# Antibody substitutions against the copper chaperone CopZ

The site on CopZ, a copper chaperone from Carnobacteriaceae, posed a problem of desolvation. Its helices and loops were rich in acidic and polar side chains, with an arginine among them and little hydrophobic surface, so an antibody Fv had to compensate for the water it displaced. All structures and binding effects described here were computed, not measured.

Target sequence: MRKEITIEGMKCEGCSNAVKQRFLGVEGVNDVVVNLEAKSALIEGNSAIDENELRESLSDTNYSVVGIKEMDA

Starting design: VH: QVQLVQSGAEVKKPGSSVKVSCKASGGSLSGSRVSWVRQAPGQGLEWMGGIHLIDGMINYAQKFQGRVTITADESSAYMELSSLRSEDTAVYYCATGPRGRAGKYFGYWGQGTLVTVSS VL: DIQMTQSPSTLSASVGDRVTITCRASQNVKYFLAWYQQKPGKAPNLLIYKSDEKGTGVPSRFSGSGSGTEFTLTISSLQPDDLATYYCQQYSRTTTFGQGTKVEVK

Predicted complex (target, then binder):
């Protein structure tokens, strides 16, 4: 299971680390690679990842999920 | 298992401030979201605000914005409420969810701290 | 802000009864809803999260359902130990509790 997440509000390396750590707190997420310039994160896991939980992990921040793309196996 | 131990009961005069502490025992607050919830006598639960210890992001309920300050260090969280009124008489709880998890629900609660505001 | 309204405010039921408590959100909160039990003089305990998932050690007679704006906590067979006040809590972006439902045992 792989998803590419587009994120608004990430402007520095501190922001990208916060997003990474919050996404790692979502059930099923095993790995997160954040690309600050692309304003995106690639997430991977062994089980289904709940997109609503991804959005909620950032809901109390100035960052927001603006797109979620499924990656083909 | 994390246990949350709060500071003791306090009696305060109107216009003063109170600072309640919440300490993790048998674990750490690191990576946790810590919230403060109060309950006036005979009344319901009221969320005041919280801090996410991953990144220090703090959110306050609109009702308490400007009167409440939430802080934390690696082992403890603190809530300070200023300009106290008799209506602030309540039991104050700290509460937290699973470490590093996204949900803002509360699996662990402190024992509560009674704050009495009277002249 | 998102308001949470519970009904009924108080109910009285007999041991063995099926008890249903409802919670209505003023806005769509998806499934980000929790239920708590609070006994007199004690801190609340988590019963349900994500609308229908049981917390650790929660008896099987407790169940939750619903999504969006309408949610239900059900106790399939009321026990004397279930005398308490029950609260719903939405956690979609912000946090708001319902006003509580006091359950009394006849």

Binder residues are marked HC (heavy chain) or LC (light chain) and numbered sequentially along each chain; unmarked residues belong to CopZ. Each candidate was built on, and compared with, the best design so far, called the template.

## Candidate 1

With tyrosine in place of HC Asp55 and phenylalanine in place of LC Ser92, the predicted binding outlook was strongly negative. HC Asp55, in CDR-H2, had lain against Ala18 and formed a salt bridge with Arg22, while LC Ser92, in CDR-L3, had only grazed Glu56. No reliable pose emerged. Lost charge pairing or added bulk could have been responsible.

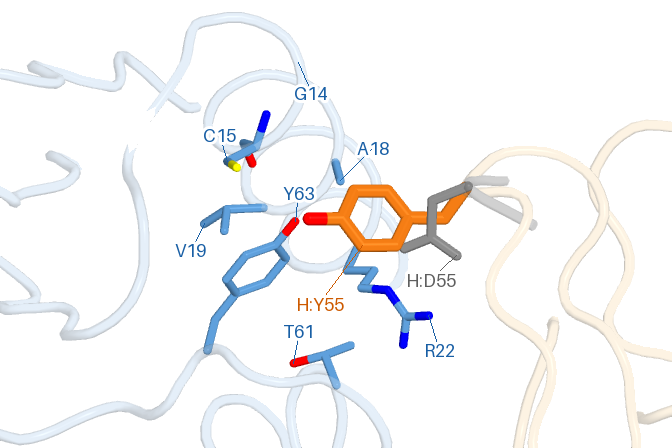
Tyrosine in place of HC Asp55, overlaid on the template's pose near Ala18 and Arg22, with the old side chain gray, the new one orange and target residues blue. In every panel, a dashed line is a polar contact in that particular model; the text follows the consensus of the predictions, so the two can differ.

## Candidate 2

Predicted binding after placing phenylalanine at HC His52 and threonine at HC Met57 was stronger. In CDR-H2, the phenylalanine packed against Arg22 as the histidine had, while the threonine exchanged methionine's contact with Thr61 for a hydrogen bond to Arg22. An aromatic face and a hydroxyl plausibly suited that arginine together. Elsewhere, LC Lys50 gained a salt bridge to Glu27. This became the template.

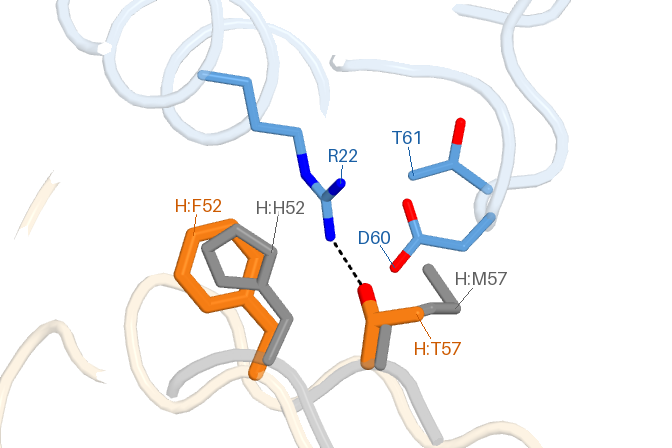
Phenylalanine and threonine in place of HC His52 and HC Met57, with Arg22, Asp60 and Thr61.

## Candidate 3

Carrying glutamine in place of both HC Asp55 and HC Gly100, the modelled complex appeared much less stable than the template. Its geometry was uncertain. Glutamine could hydrogen-bond but lacked the charge that had paired with Arg22, and it added a side chain in CDR-H3 where glycine had barely met Gly25.

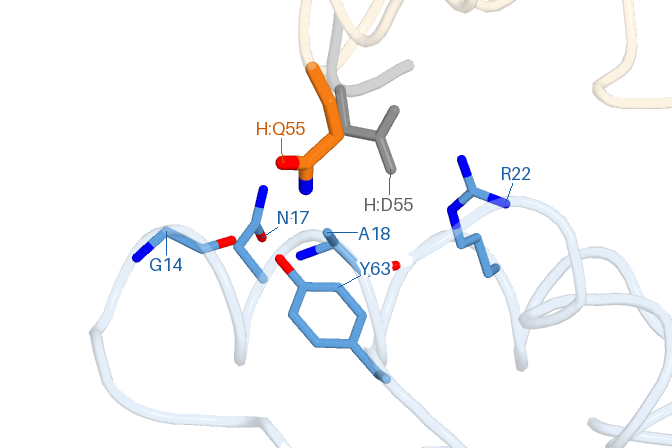
Glutamine in place of HC Asp55, overlaid on the template's pose near Ala18 and Arg22.

## Candidate 4

With histidine in place of HC Gly103 and lysine in place of LC Phe32, predicted binding suffered greatly. The glycine had made no lasting contact, but the CDR-L1 phenylalanine had covered Asn52, Glu53 and Glu56. No dependable pose was found. Lysine's favorable charge may have been poor compensation for the ring, or CDR-H3 may have needed its glycine.

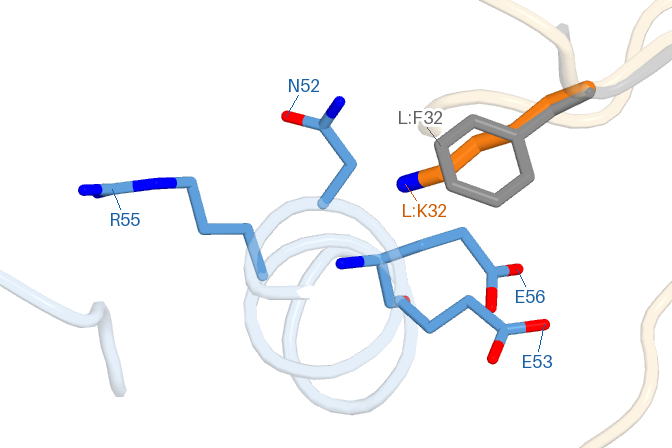
Lysine in place of LC Phe32, overlaid on the template's pose near Asn52, Glu53 and Glu56.

## Candidate 5

For tryptophan in place of LC Tyr31 and leucine in place of LC Ser92, the computed outlook was very unfavorable. The CDR-L1 tyrosine had hydrogen-bonded to Asp50 and packed against it, Asn52 and Glu53; the serine had brushed Glu56. Both substitutions traded a hydroxyl for bulk beside acidic groups, a possible reason that no convincing pose formed.

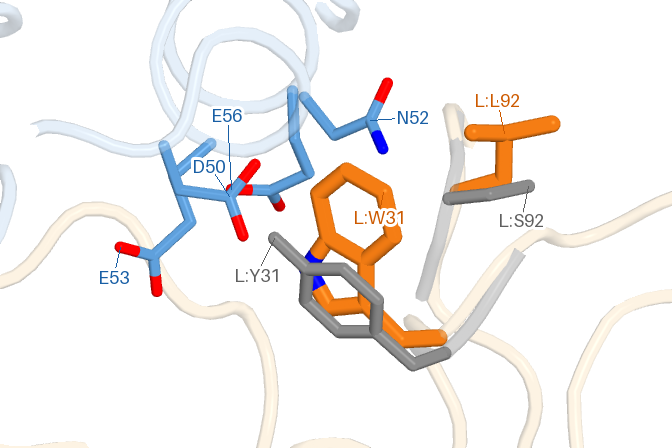
Tryptophan and leucine in place of LC Tyr31 and LC Ser92, overlaid on the template's pose near Asp50, Asn52, Glu53 and Glu56.

## Candidate 6

With proline in place of HC Ala102 and isoleucine in place of LC Lys30, binding was predicted to be much stronger. The proline kept alanine's contact with Ser57, added Gly25, and may have stiffened CDR-H3. The isoleucine, in CDR-L1, lay against Asn52 as the lysine had. LC Tyr31 gained a hydrogen bond to Asn52 but lost some packing, LC Tyr91 reached Glu56, and the bridge from LC Lys50 to Glu27 disappeared. Neither substitution could be credited alone, and both entered the template.

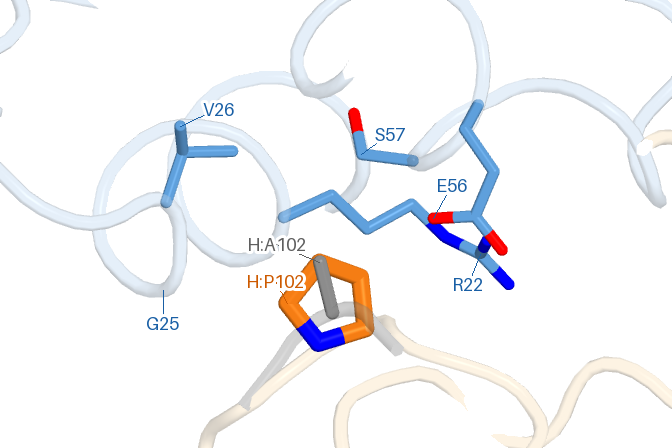
Proline in place of HC Ala102, with Gly25, Val26 and Ser57.

## Candidate 7

Carrying glutamate in place of HC Gly100 and isoleucine in place of LC Phe32, the predicted complex looked far less stable. The glutamate, like the glycine, scarcely touched Gly25, and it brought negative charge toward an acidic surface. The isoleucine retained Glu56 but lost Asn52 and Glu53, suggesting that a broad ring fitted better. HC Lys104 also lost its salt bridge and hydrogen bond to Glu56.

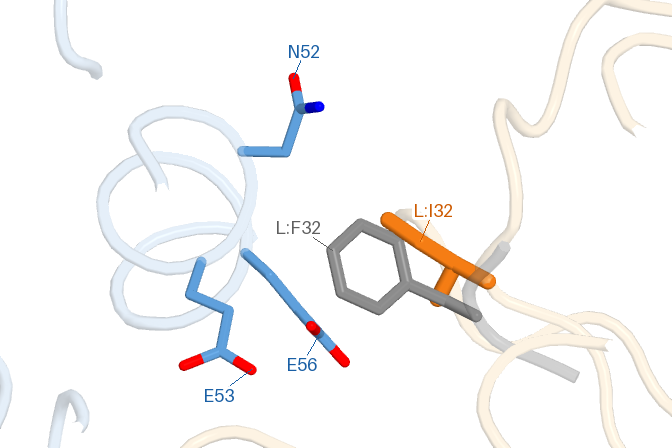
Isoleucine in place of LC Phe32, with Asn52, Glu53 and Glu56.

## Candidate 8

With methionine in place of HC Asp55 and threonine in place of LC Arg93, modelled binding suffered heavily. No trustworthy pose resulted. The CDR-L3 arginine had only skimmed Ser59 and Asp60, so losing the aspartate's bridge to Arg22 seemed the likelier cause, though the arginine's charge could also have mattered.

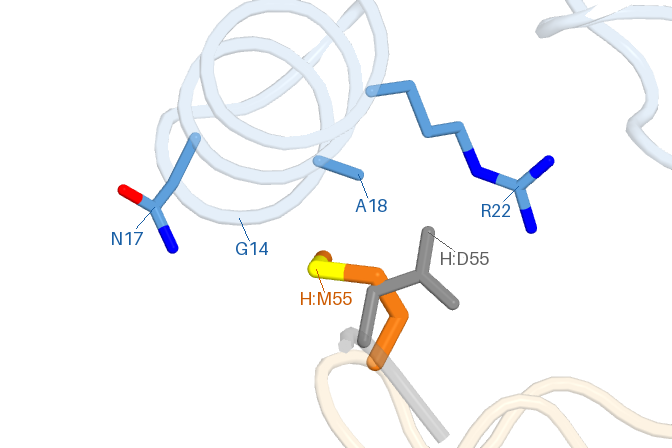
Methionine in place of HC Asp55, overlaid on the template's pose near Ala18 and Arg22.

## Candidate 9

Serine in place of HC Pro102 and tyrosine in place of LC Lys50 gave a sharply negative predicted outlook. The proline had rested on Gly25 and Ser57, and the CDR-L2 lysine had formed a salt bridge with Glu53. The candidate could not be placed reliably, perhaps reflecting a looser loop, the missing charge, or both.

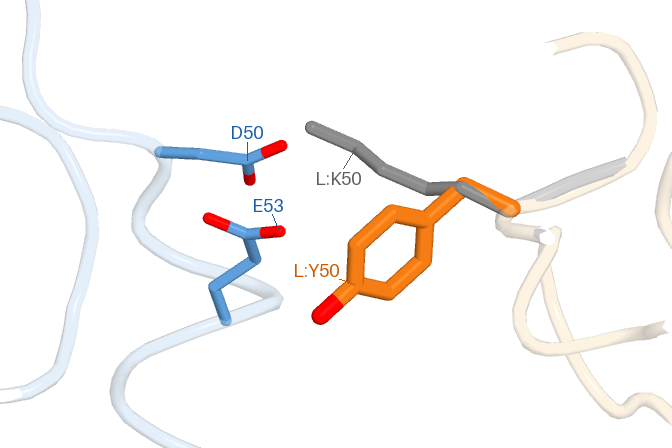
Tyrosine in place of LC Lys50, overlaid on the template's pose near Asp50 and Glu53.

## Candidate 10

After lysine replaced HC Arg101 and threonine replaced LC Ser92, computed binding was stronger. The CDR-H3 lysine packed against Gly25, where the arginine had hydrogen-bonded to the backbone. The threonine preserved serine's main-chain hydrogen bond to Ser59. LC Tyr31 lost its bond to Asn52 and LC Tyr91 left Glu56, so the contacts did not explain the gain. Both substitutions were carried forward.

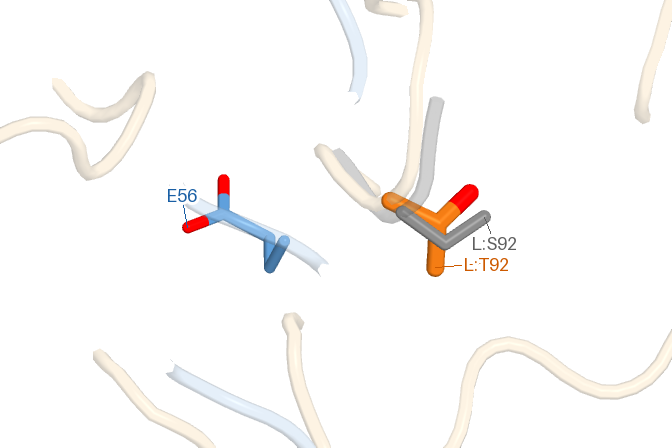
Threonine in place of LC Ser92, with Glu56.

## Candidate 11

Carrying glutamine in place of HC Ile54 and histidine in place of HC Thr57, the modelled complex appeared less stable than the template. In CDR-H2, isoleucine's packing against Gln21 dwindled to a glancing contact. The histidine gave up the hydrogen bond to Arg22, instead touching Thr61 and bonding to Tyr63, and HC Asn59 lost its bond to the Asp60 backbone. The new contacts apparently did not repay these losses.

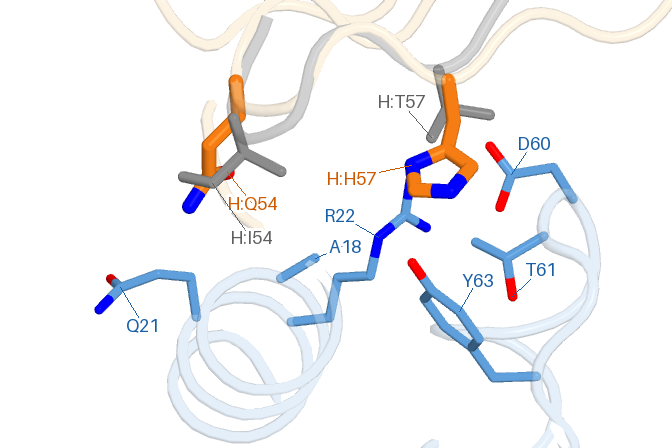
Glutamine and histidine in place of HC Ile54 and HC Thr57, with Gln21, Arg22, Thr61 and Tyr63.

## Candidate 12

With glutamate in place of HC Phe52 and leucine in place of HC Ile54, predicted binding deteriorated severely. The original residues had packed against Arg22 and Gln21 respectively, and no credible pose remained. Although glutamate could in principle pair with arginine, a ring may have mattered more here; leucine's different branching may also have contributed.

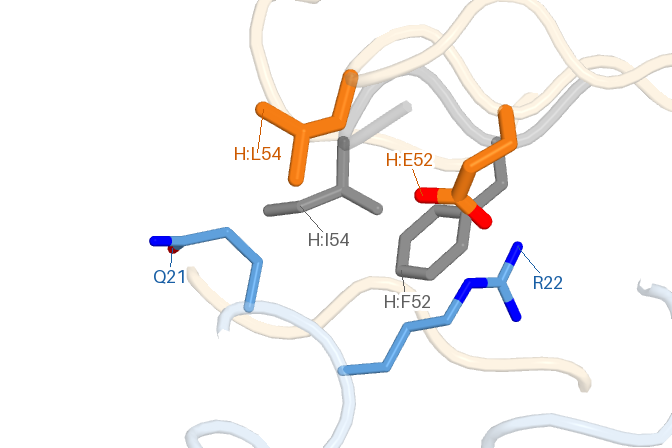
Glutamate and leucine in place of HC Phe52 and HC Ile54, overlaid on the template's pose near Gln21 and Arg22.

## Candidate 13

For asparagine in place of HC Arg33 and valine in place of LC Lys50, the modelled outlook was very poor. The pose was unresolved. The CDR-H1 arginine had bridged to Asp60, and the lysine to Glu53. Removing these cations probably cost more than was gained by relieving repulsion between HC Arg33 and nearby Arg22.

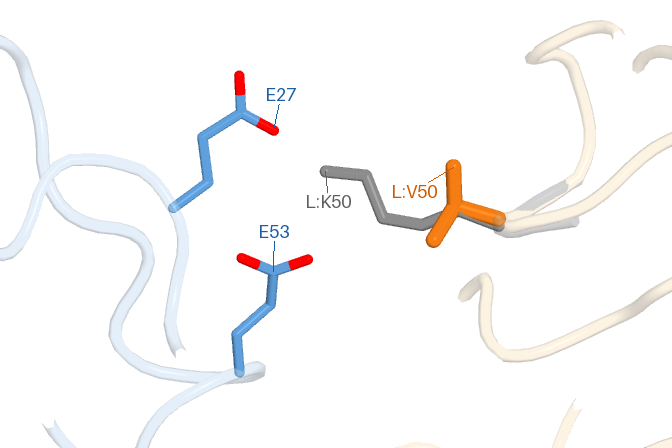
Valine in place of LC Lys50, overlaid on the template's pose near Glu27 and Glu53.

## Candidate 14

With tryptophan in place of HC Asp55 and histidine in place of LC Lys50, expected binding was far weaker. No well-defined complex emerged. Tryptophan could not reproduce the salt bridge to Arg22, and histidine, shorter than lysine and mostly neutral, was presumably a poor partner for Glu53.

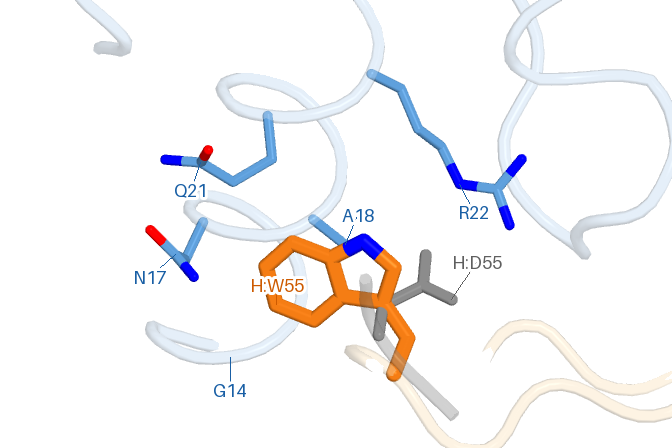
Tryptophan in place of HC Asp55, overlaid on the template's pose near Ala18, Gln21 and Arg22.

## Candidate 15

Carrying tyrosine in place of both HC Thr57 and HC Asn59, the computed complex appeared much less stable. HC Tyr57 touched Thr61 and hydrogen-bonded to Tyr63, but the bond to Arg22 was gone. HC Tyr59 lay against Asp60 without asparagine's bond to its backbone. This stretch of CDR-H2 seemed better served by small polar groups than by added surface.

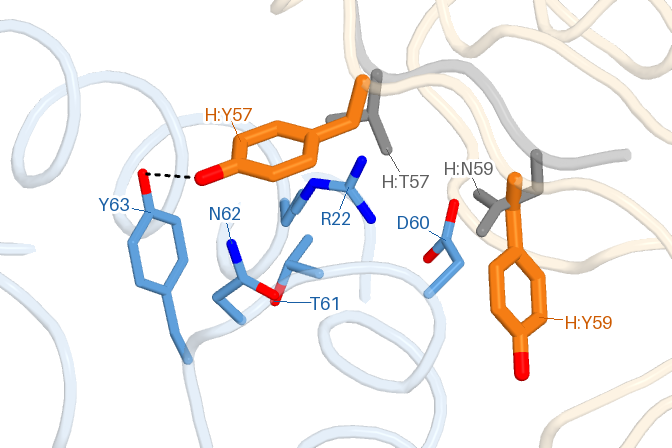
Tyrosines in place of HC Thr57 and HC Asn59, with Arg22, Asp60, Thr61 and Tyr63.

## What the predictions favored

The best design was candidate 10, which had a confidently modelled interface and was predicted to bind far better than the start. It had accumulated HC Phe52, HC Thr57, HC Lys101, HC Pro102, LC Ile30 and LC Thr92.

Final design: VH: QVQLVQSGAEVKKPGSSVKVSCKASGGSLSGSRVSWVRQAPGQGLEWMGGIFLIDGTINYAQKFQGRVTITADESSAYMELSSLRSEDTAVYYCATGPRGKPGKYFGYWGQGTLVTVSS VL: DIQMTQSPSTLSASVGDRVTITCRASQNVIYFLAWYQQKPGKAPNLLIYKSDEKGTGVPSRFSGSGSGTEFTLTISSLQPDDLATYYCQQYTRTTTFGQGTKVEVK

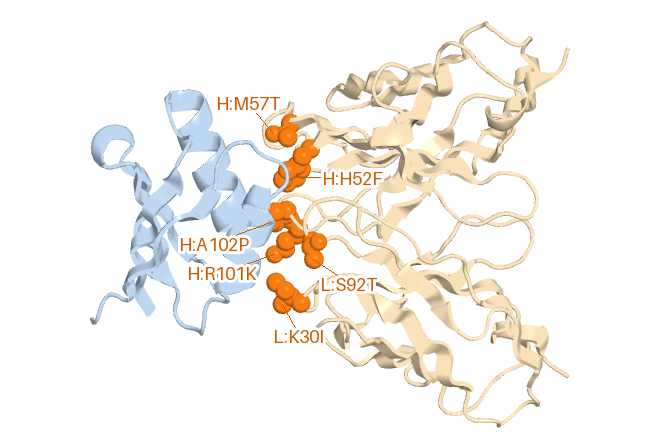
The final complex, with CopZ pale blue, the binder pale orange and side chains that differ from the start as orange spheres.

Because substitutions came in pairs, preferences at single positions remained inferences. The predictions favored surrounding Arg22 with an acid at HC 55, an aromatic ring at HC 52 and a small hydroxyl side chain at HC 57. They favored cations facing the target's acids: HC Arg33 for Asp60, HC Lys104 for Glu56 and LC Lys50 for Glu53.

Close packing came from HC Ile54 on Gln21, HC Pro102 on Gly25 and Ser57, LC Ile30 on Asn52, and LC Phe32 across Asn52, Glu53 and Glu56. Hydrogen bonds from HC Asn59 to Asp60, LC Tyr31 to Asp50 and the LC Thr92 backbone to Ser59 complemented it.

The predictions argued against neutralizing HC Asp55 or LC Lys50, removing the ring at HC 52 or LC 32, replacing the CDR-H3 glycines that were tested, and putting bulky side chains at HC 57, HC 59 or LC 92.